Student: The target is a bacterial 5-oxoprolinase subunit B family protein.

Target sequence: MAVVYDGPDLAEVAGQTGLSEAEVVAAHTATPWRVAFGGFAPGFAYLVGGDPRLRVPRRAEPRTTVPAGSVGLAGEFSGVYPRASPGGWQLIGRTDVVLWDLDREPPALLAAGATVRFVAVPA

Starting nanobody, numbered sequentially: QVQLVESGGGLVQAGGSLRLSCAASGSLSNVVLMGWYRQAPGKQREVVATSYIGLPPEYADSVKGRFTISRDNDKNTVDLQMNNLKPEDTADYYCRAIELVGVDGPEDYWGQGTQVTVSS

Predicted structure:
């Protein structure tokens, strides 16, 4: 999955983890993530198995609107917001991949047990 | 307020068995993980076994083939059957649960721990 790592919380995540922003991106992209389960919204998948250094708390105050395609971290999870919604995950990047499409079978791109690899791309 | 309560710890001889149990003291809905972690004196807490709702159980390499996690999603309980115990399994064992709450979760719960001592 191609990601532009220009999320509004990337610097804060770097500070909380003791990593540079480049090291956060390297850690997020270095290993495949696994879809553990879905929830929150159609097409949202909770990803596990990432680098344990990326564990950060949710934001104290959620954003009222998180853009579609936002890539976030919360606890041991990563995930991608399938559409604009409220959300408290720390946002490290964005993707143009469509996570939920009623014209697909199944509509969700990310199914339980699937593997996701993130790839950093320029804006 | 939900609390996780562990039981079944104790002193056992090497090669023996114990079964740990963990139950929530309140109502949890939409629990997506239950698991067991351990911490030996002077060491960092480490994962022993995890049961994510959408994945098969996963185990630390040091316990594979000896420990079995089992989970009852209706009762929000999780057990750890520990066989062929070794002195290096001596630790405080902690139950963990993750619940999806609020807009996008997750919420993390930990038990108080139960001591396991394996004598040589």
């Amino acid at each position: 999955m191609a990601v532009v790592y220009d999320g509004p919380d990337l610097a804060e995540v770097a500070g909380q983890t003791g990593l540079s922003e480049a090291e956060v991106v390297a850690a997020h992209t270095a290993t495949p993530w696994r879809v553990a389960f879905g929830g929150f919204a159609p097409g949202f998948a909770y990803l596990v198995g990432g680098d344990p250094r990326l564990r950060v708390p949710r934001r104290a105050e959620p954003r009222t609107t998180v853009p579609a395609g936002s890539v976030g971290l919360a606890g041991e999870f990563s995930g991608v917001y399938p559409r604009a919604s409220p959300g408290g995950w720390q946002l490290i990047g964005r993707t143009d991949v469509v996570l939920w499409d009623l014209d697909r079978e199944p509509p969700a791109l990310l199914a339980a047990g699937a593997t996701v690899r993130f790839v950093a791309v320029p804006a | 307020q939900v609390q996780l309560v562990e039981s079944g710890g104790g002193l056992v001889q090497a090669g023996g068995s114990l079964r740990l149990s963990c139950a929530a003291s309140g109502s949890l809905s939409n629990v997506v993980l239950m698991g067991w972690y351990r911490q030996a004196p002077g060491k960092q807490r480490e994962v022993v076994a995890t049961s994510y709702i959408g994945l098969p159980p996963e185990y630390a390499d040091s316990v594979k083939g000896r420990f079995t996690i089992s989970r009852d999603n209706d009762k929000n309980t999780v057990d750890l059957q520990m066989n062929n115990l070794k002195p290096e399994d001596t630790a405080d064992y902690y139950c963990r649960a993750i619940e999806l709450v609020g807009v996008d979760g997750p919420e993390d719960y930990w038990g108080q721990g139960t001591q396991v001592t394996v004598s040589s």

Tutor: The structures and binding effects we discuss are all predicted, not measured.

Student: Does L55Y+R96Y+D104T leave the nanobody binding better or worse than the start, our baseline?

Tutor: Worse, by prediction. In the baseline, binder Leu55 rests on target Ala36, while binder Arg96 and Asp104 form salt bridges with target Glu76 and Arg58, respectively. The variant has no reliable pose. Losing both charges may hurt, but no single mutation can be blamed.

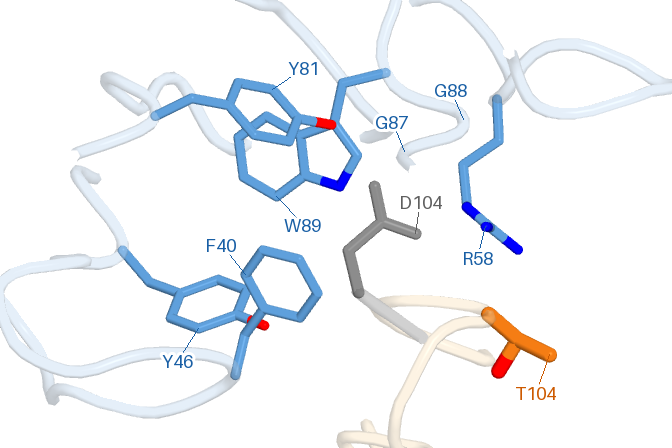
D104T, overlaid on the baseline pose, with the old side chain gray, the new one orange, and target residues including Phe40, Arg58 and Trp89 blue. In every panel, a dashed line is a polar contact in that particular model; the text follows the consensus of the predictions, so the two can differ.

Student: Is binding impaired by Y52N?

Tutor: Yes, predicted binding is impaired. Tyr52, in the binder's CDR2 loop, lies against target Ala36, Val48 and Phe77 and hydrogen-bonds to Glu76. The variant cannot be placed confidently, but asparagine is probably too short and polar to cover that patch.

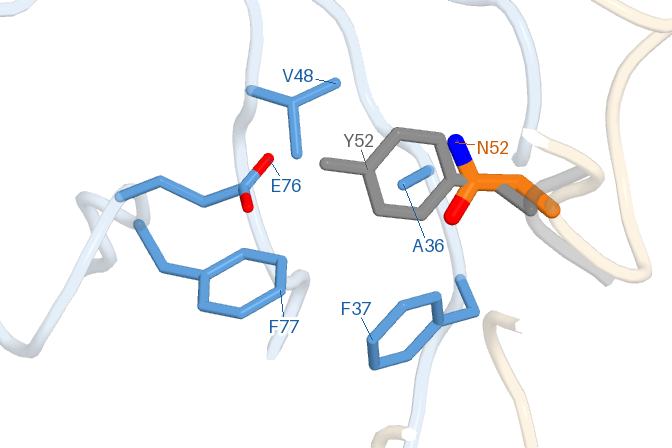
Y52N with target Ala36, Val48, Glu76 and Phe77.

Student: Could Y52F give a tighter hold?

Tutor: No, a looser hold is expected, again without a dependable pose. Phenylalanine keeps the ring and lacks only the hydroxyl, which suggests that the hydrogen bond to target Glu76 matters.

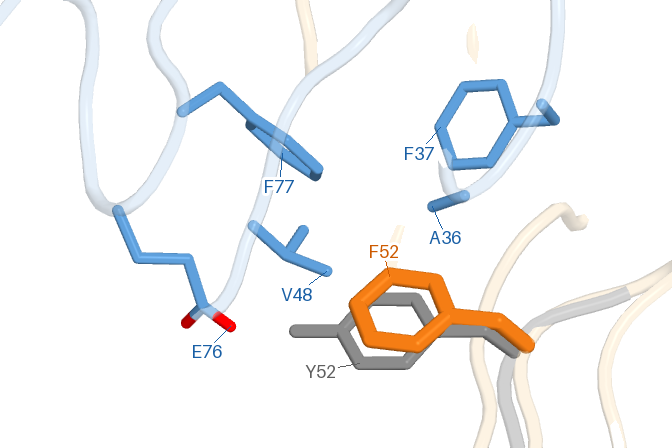
Y52F with target Ala36, Val48, Glu76 and Phe77.

Student: Assess whether V103S damages binding.

Tutor: It doesn't; predicted binding improves greatly, and this becomes the baseline. Val103, in the binder's CDR3 loop, sits against target Phe40 and Pro86, whereas serine only grazes Phe40 and Tyr46. Binder Asp104 now also presses against target Tyr81, binder Pro106 shifts from target Phe77 to Tyr46, and binder Ile53 leaves target Phe37. A smaller residue may let the loop settle better.

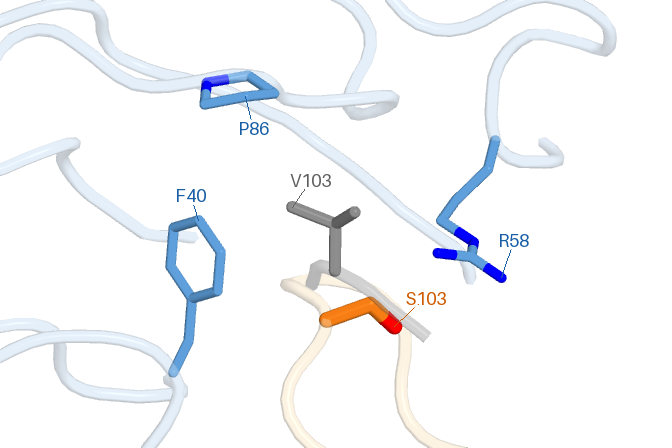
V103S with target Phe40, Arg58 and Pro86.

Student: Tell me whether L55D+R96K+I98A binds better or worse than that baseline.

Tutor: Far worse in the prediction, with no trustworthy pose. Binder Leu55 and Ile98 ordinarily cover target Ala36 and Phe77, a job that charged aspartate and tiny alanine probably do poorly. Lysine keeps the charge facing target Glu76 but changes its geometry. These effects cannot be separated.

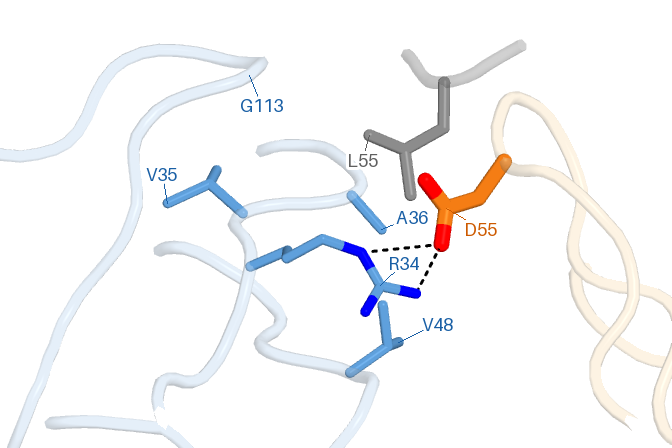
L55D with target Arg34, Ala36 and Val48.

Student: Does G54V impair binding?

Tutor: Yes, modelled binding is impaired. Binder Gly54 makes a backbone-to-backbone hydrogen bond with Ala36 in a target strand. Valine instead touches target Ala112, and binder Tyr52 loses target Phe37, Glu76 and Phe77. The added bulk seems to displace CDR2.

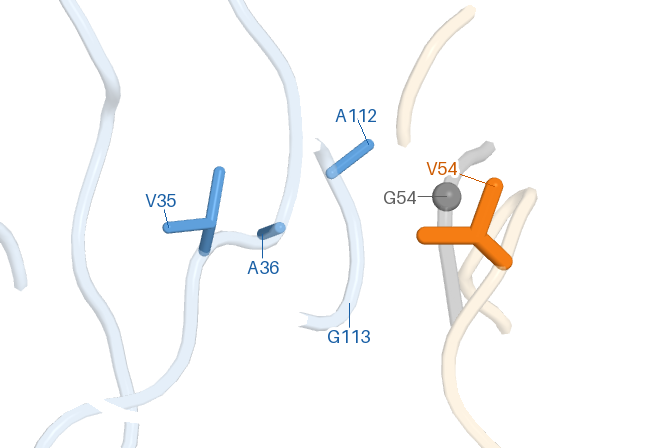
G54V with target Val35, Ala36 and Ala112.

Student: Could G105V tighten the hold?

Tutor: Yes, a tighter hold is predicted, so it joins the baseline. Binder Gly105 only brushes target Arg58 and Trp89, while valine packs against that arginine. Binder Leu55 also gains target Arg34. The extra packing apparently outweighs the loss of binder Asp104's salt bridge.

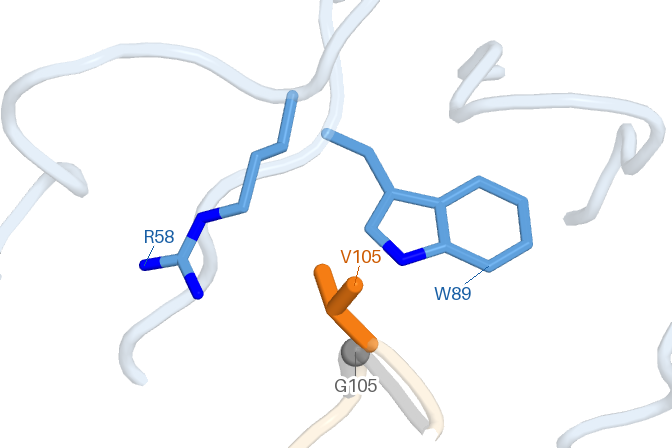
G105V with target Arg58 and Trp89.

Student: Assess whether V32Q+L55V+E58R damages binding.

Tutor: It does; computed binding suffers badly, and the pose is uncertain. Binder Glu58 pairs with target Arg34, so arginine would set like charges together. The other mutations may disturb binder Val32's contact with target Phe37 and binder Leu55's with target Arg34 and Ala36. Any could contribute.

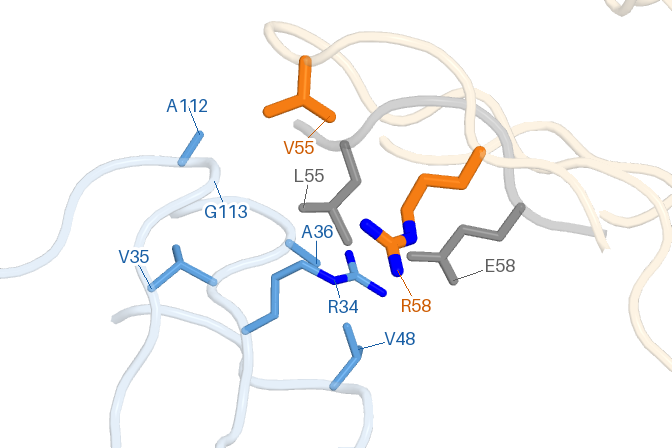
L55V+E58R with target Arg34, Ala36 and Val48.

Student: Does V32E leave binding better or worse?

Tutor: Far worse, as modelled. The glutamate, in CDR1, still meets target Phe37, but binder Tyr52 loses target Phe37, Val48 and Glu76. A charge against an aromatic ring is probably costly to bury and may unsettle its neighbors.

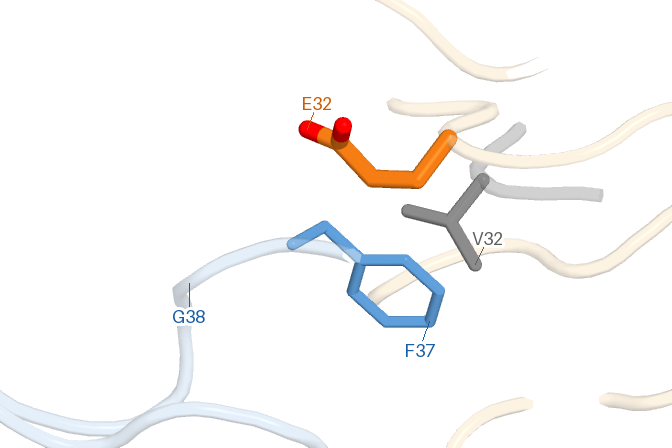
V32E with target Phe37 and Gly38.

Student: Is binding impaired by G102T?

Tutor: No, it's predicted to be preserved, and the baseline stays. Glycine and threonine both merely skim target Phe40, so this side chain appears to matter little.

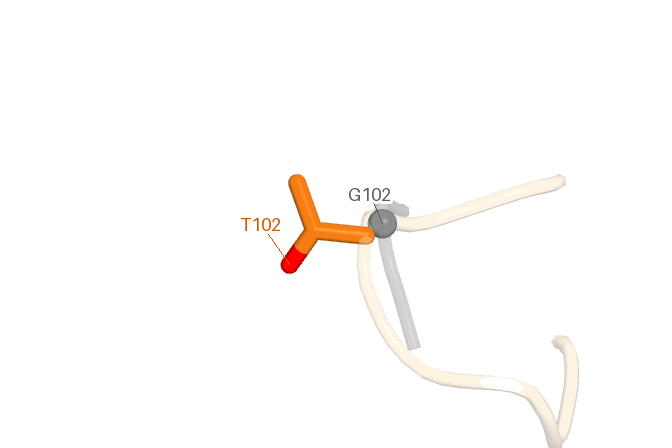
G102T, with no target residue close enough to draw.

Student: Could S103G give a tighter hold?

Tutor: No, the expected hold stays similar, and serine is kept. Both residues make only glancing contact with target Phe40 and Tyr46, though binder Asp104 gains a hydrogen bond to target Trp89. This suggests that serine's advantage over valine comes from its size rather than its hydroxyl.

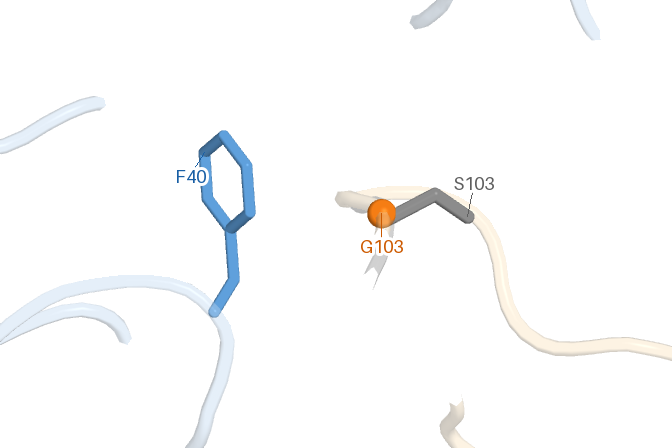
S103G with target Phe40.

Student: Assess whether G54I+E58M+P106F damages binding.

Tutor: It doesn't; predicted binding is stable, and the baseline is unchanged. Isoleucine trades the backbone bond with target Ala36 for contact with Ala112, methionine gives up the bridge to target Arg34, and binder Tyr52 loses contacts, including its hydrogen bond. Meanwhile, phenylalanine keeps proline's contacts with target Tyr46 and Phe77 and adds Ala74, and binder Ser103 gains hydrogen bonds to target Ala41 and Tyr46. Gains and losses may cancel.

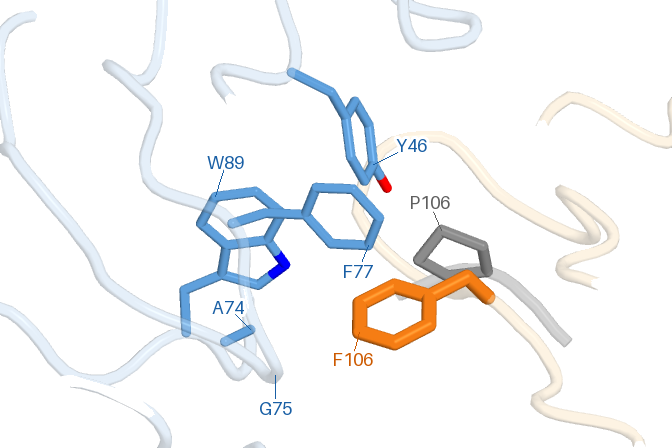
P106F with target Tyr46, Ala74 and Phe77.

Student: Tell me whether D104N binds better or worse than the baseline.

Tutor: Far worse, by prediction. Binder Asp104 hydrogen-bonds to target Tyr81 and the backbone of Gly88. Asparagine loses both and bonds to target Arg58 instead, while binder Tyr52 and Gly54 let go of target Ala36. This baseline already lacks the Asp104 salt bridge, so the carboxylate's value probably lies in accepting hydrogen bonds, which a neutral amide does less well.

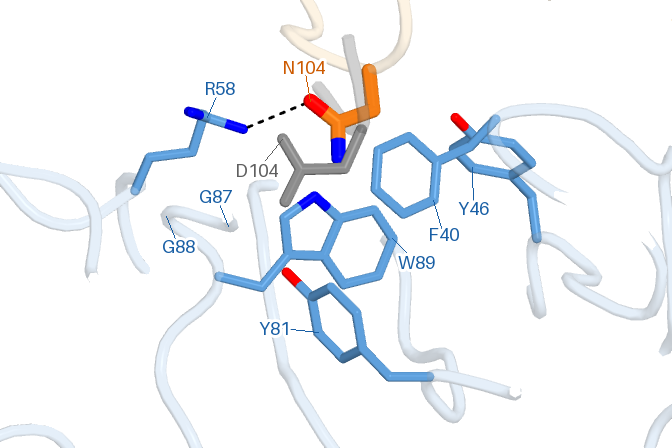
D104N with target Arg58, Tyr81, Gly88 and Trp89.

Student: Is binding impaired by L55W+L100V+V105W?

Tutor: Yes, severely in the prediction, and no convincing pose emerges. Shortening binder Leu100 could weaken its contact with target Phe37 and Tyr46, while the tryptophans might crowd target Ala36 and Arg58. The cause remains unresolved.

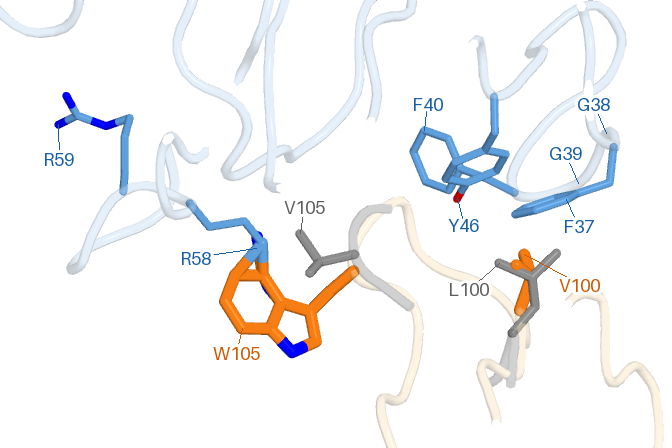
L100V+V105W with target Phe37, Tyr46 and Arg58.

Student: Could I98L+G102T+V105Y tighten the hold?

Tutor: Yes, the modelled hold is tighter, making this the baseline. Leucine keeps isoleucine's contact with target Phe77, and threonine still hardly reaches target Phe40. Where valine meets only target Arg58, tyrosine also spreads over Ala74, Gly75, Phe77 and Trp89. Binder Asp104 regains its salt bridge but leaves target Gly87. The broad ring is a plausible cause, and G102T alone is neutral, but neither other mutation is tried alone.

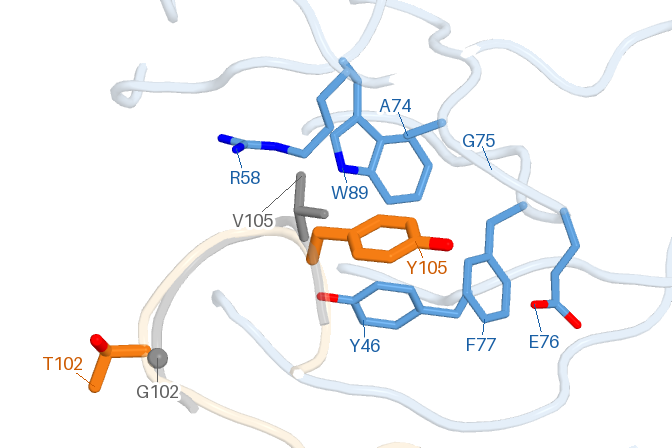
G102T+V105Y with target Arg58, Ala74, Phe77 and Trp89.

Student: Which design is best overall?

Tutor: That variant, which carries I98L+G102T+V103S+G105Y relative to the start. It is predicted to bind far better than the start, with a confidently modelled interface.

Final sequence: QVQLVESGGGLVQAGGSLRLSCAASGSLSNVVLMGWYRQAPGKQREVVATSYIGLPPEYADSVKGRFTISRDNDKNTVDLQMNNLKPEDTADYYCRALELVTSDYPEDYWGQGTQVTVSS

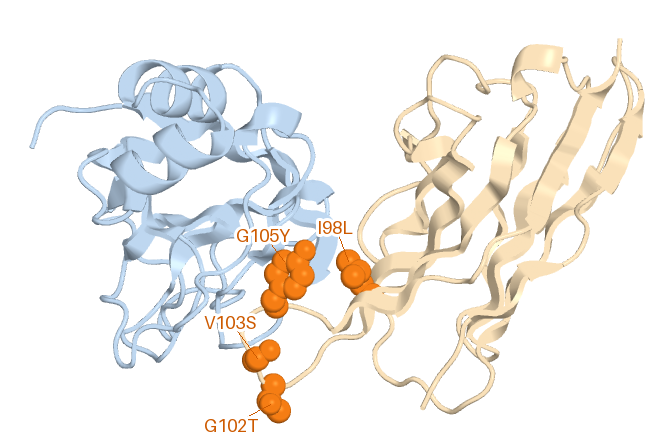
The final complex, with the target pale blue, the binder pale orange, and side chains that differ from the start as orange spheres.

Student: What does this target want from a binder?

Tutor: The predictions favor nonpolar cover for target Phe37, Tyr46 and Phe77, supplied by binder Val32, Leu100, Pro106 and leucine or isoleucine at 98. Two polar anchors stand out: binder Tyr52, whose hydroxyl reaches target Glu76, and binder Asp104, which bonds to target Tyr81 and Gly88. Elsewhere in the binder, they favor glycine at 54, serine or glycine at 103, and a packing side chain at 105, tyrosine in the best design. Binder Glu58 and Arg96 complement target Arg34 and Glu76, though neither bridge's worth is isolated.

Avoid a negative charge at binder position 32, valine at 54 or 103, and even close substitutes for Tyr52 and Asp104.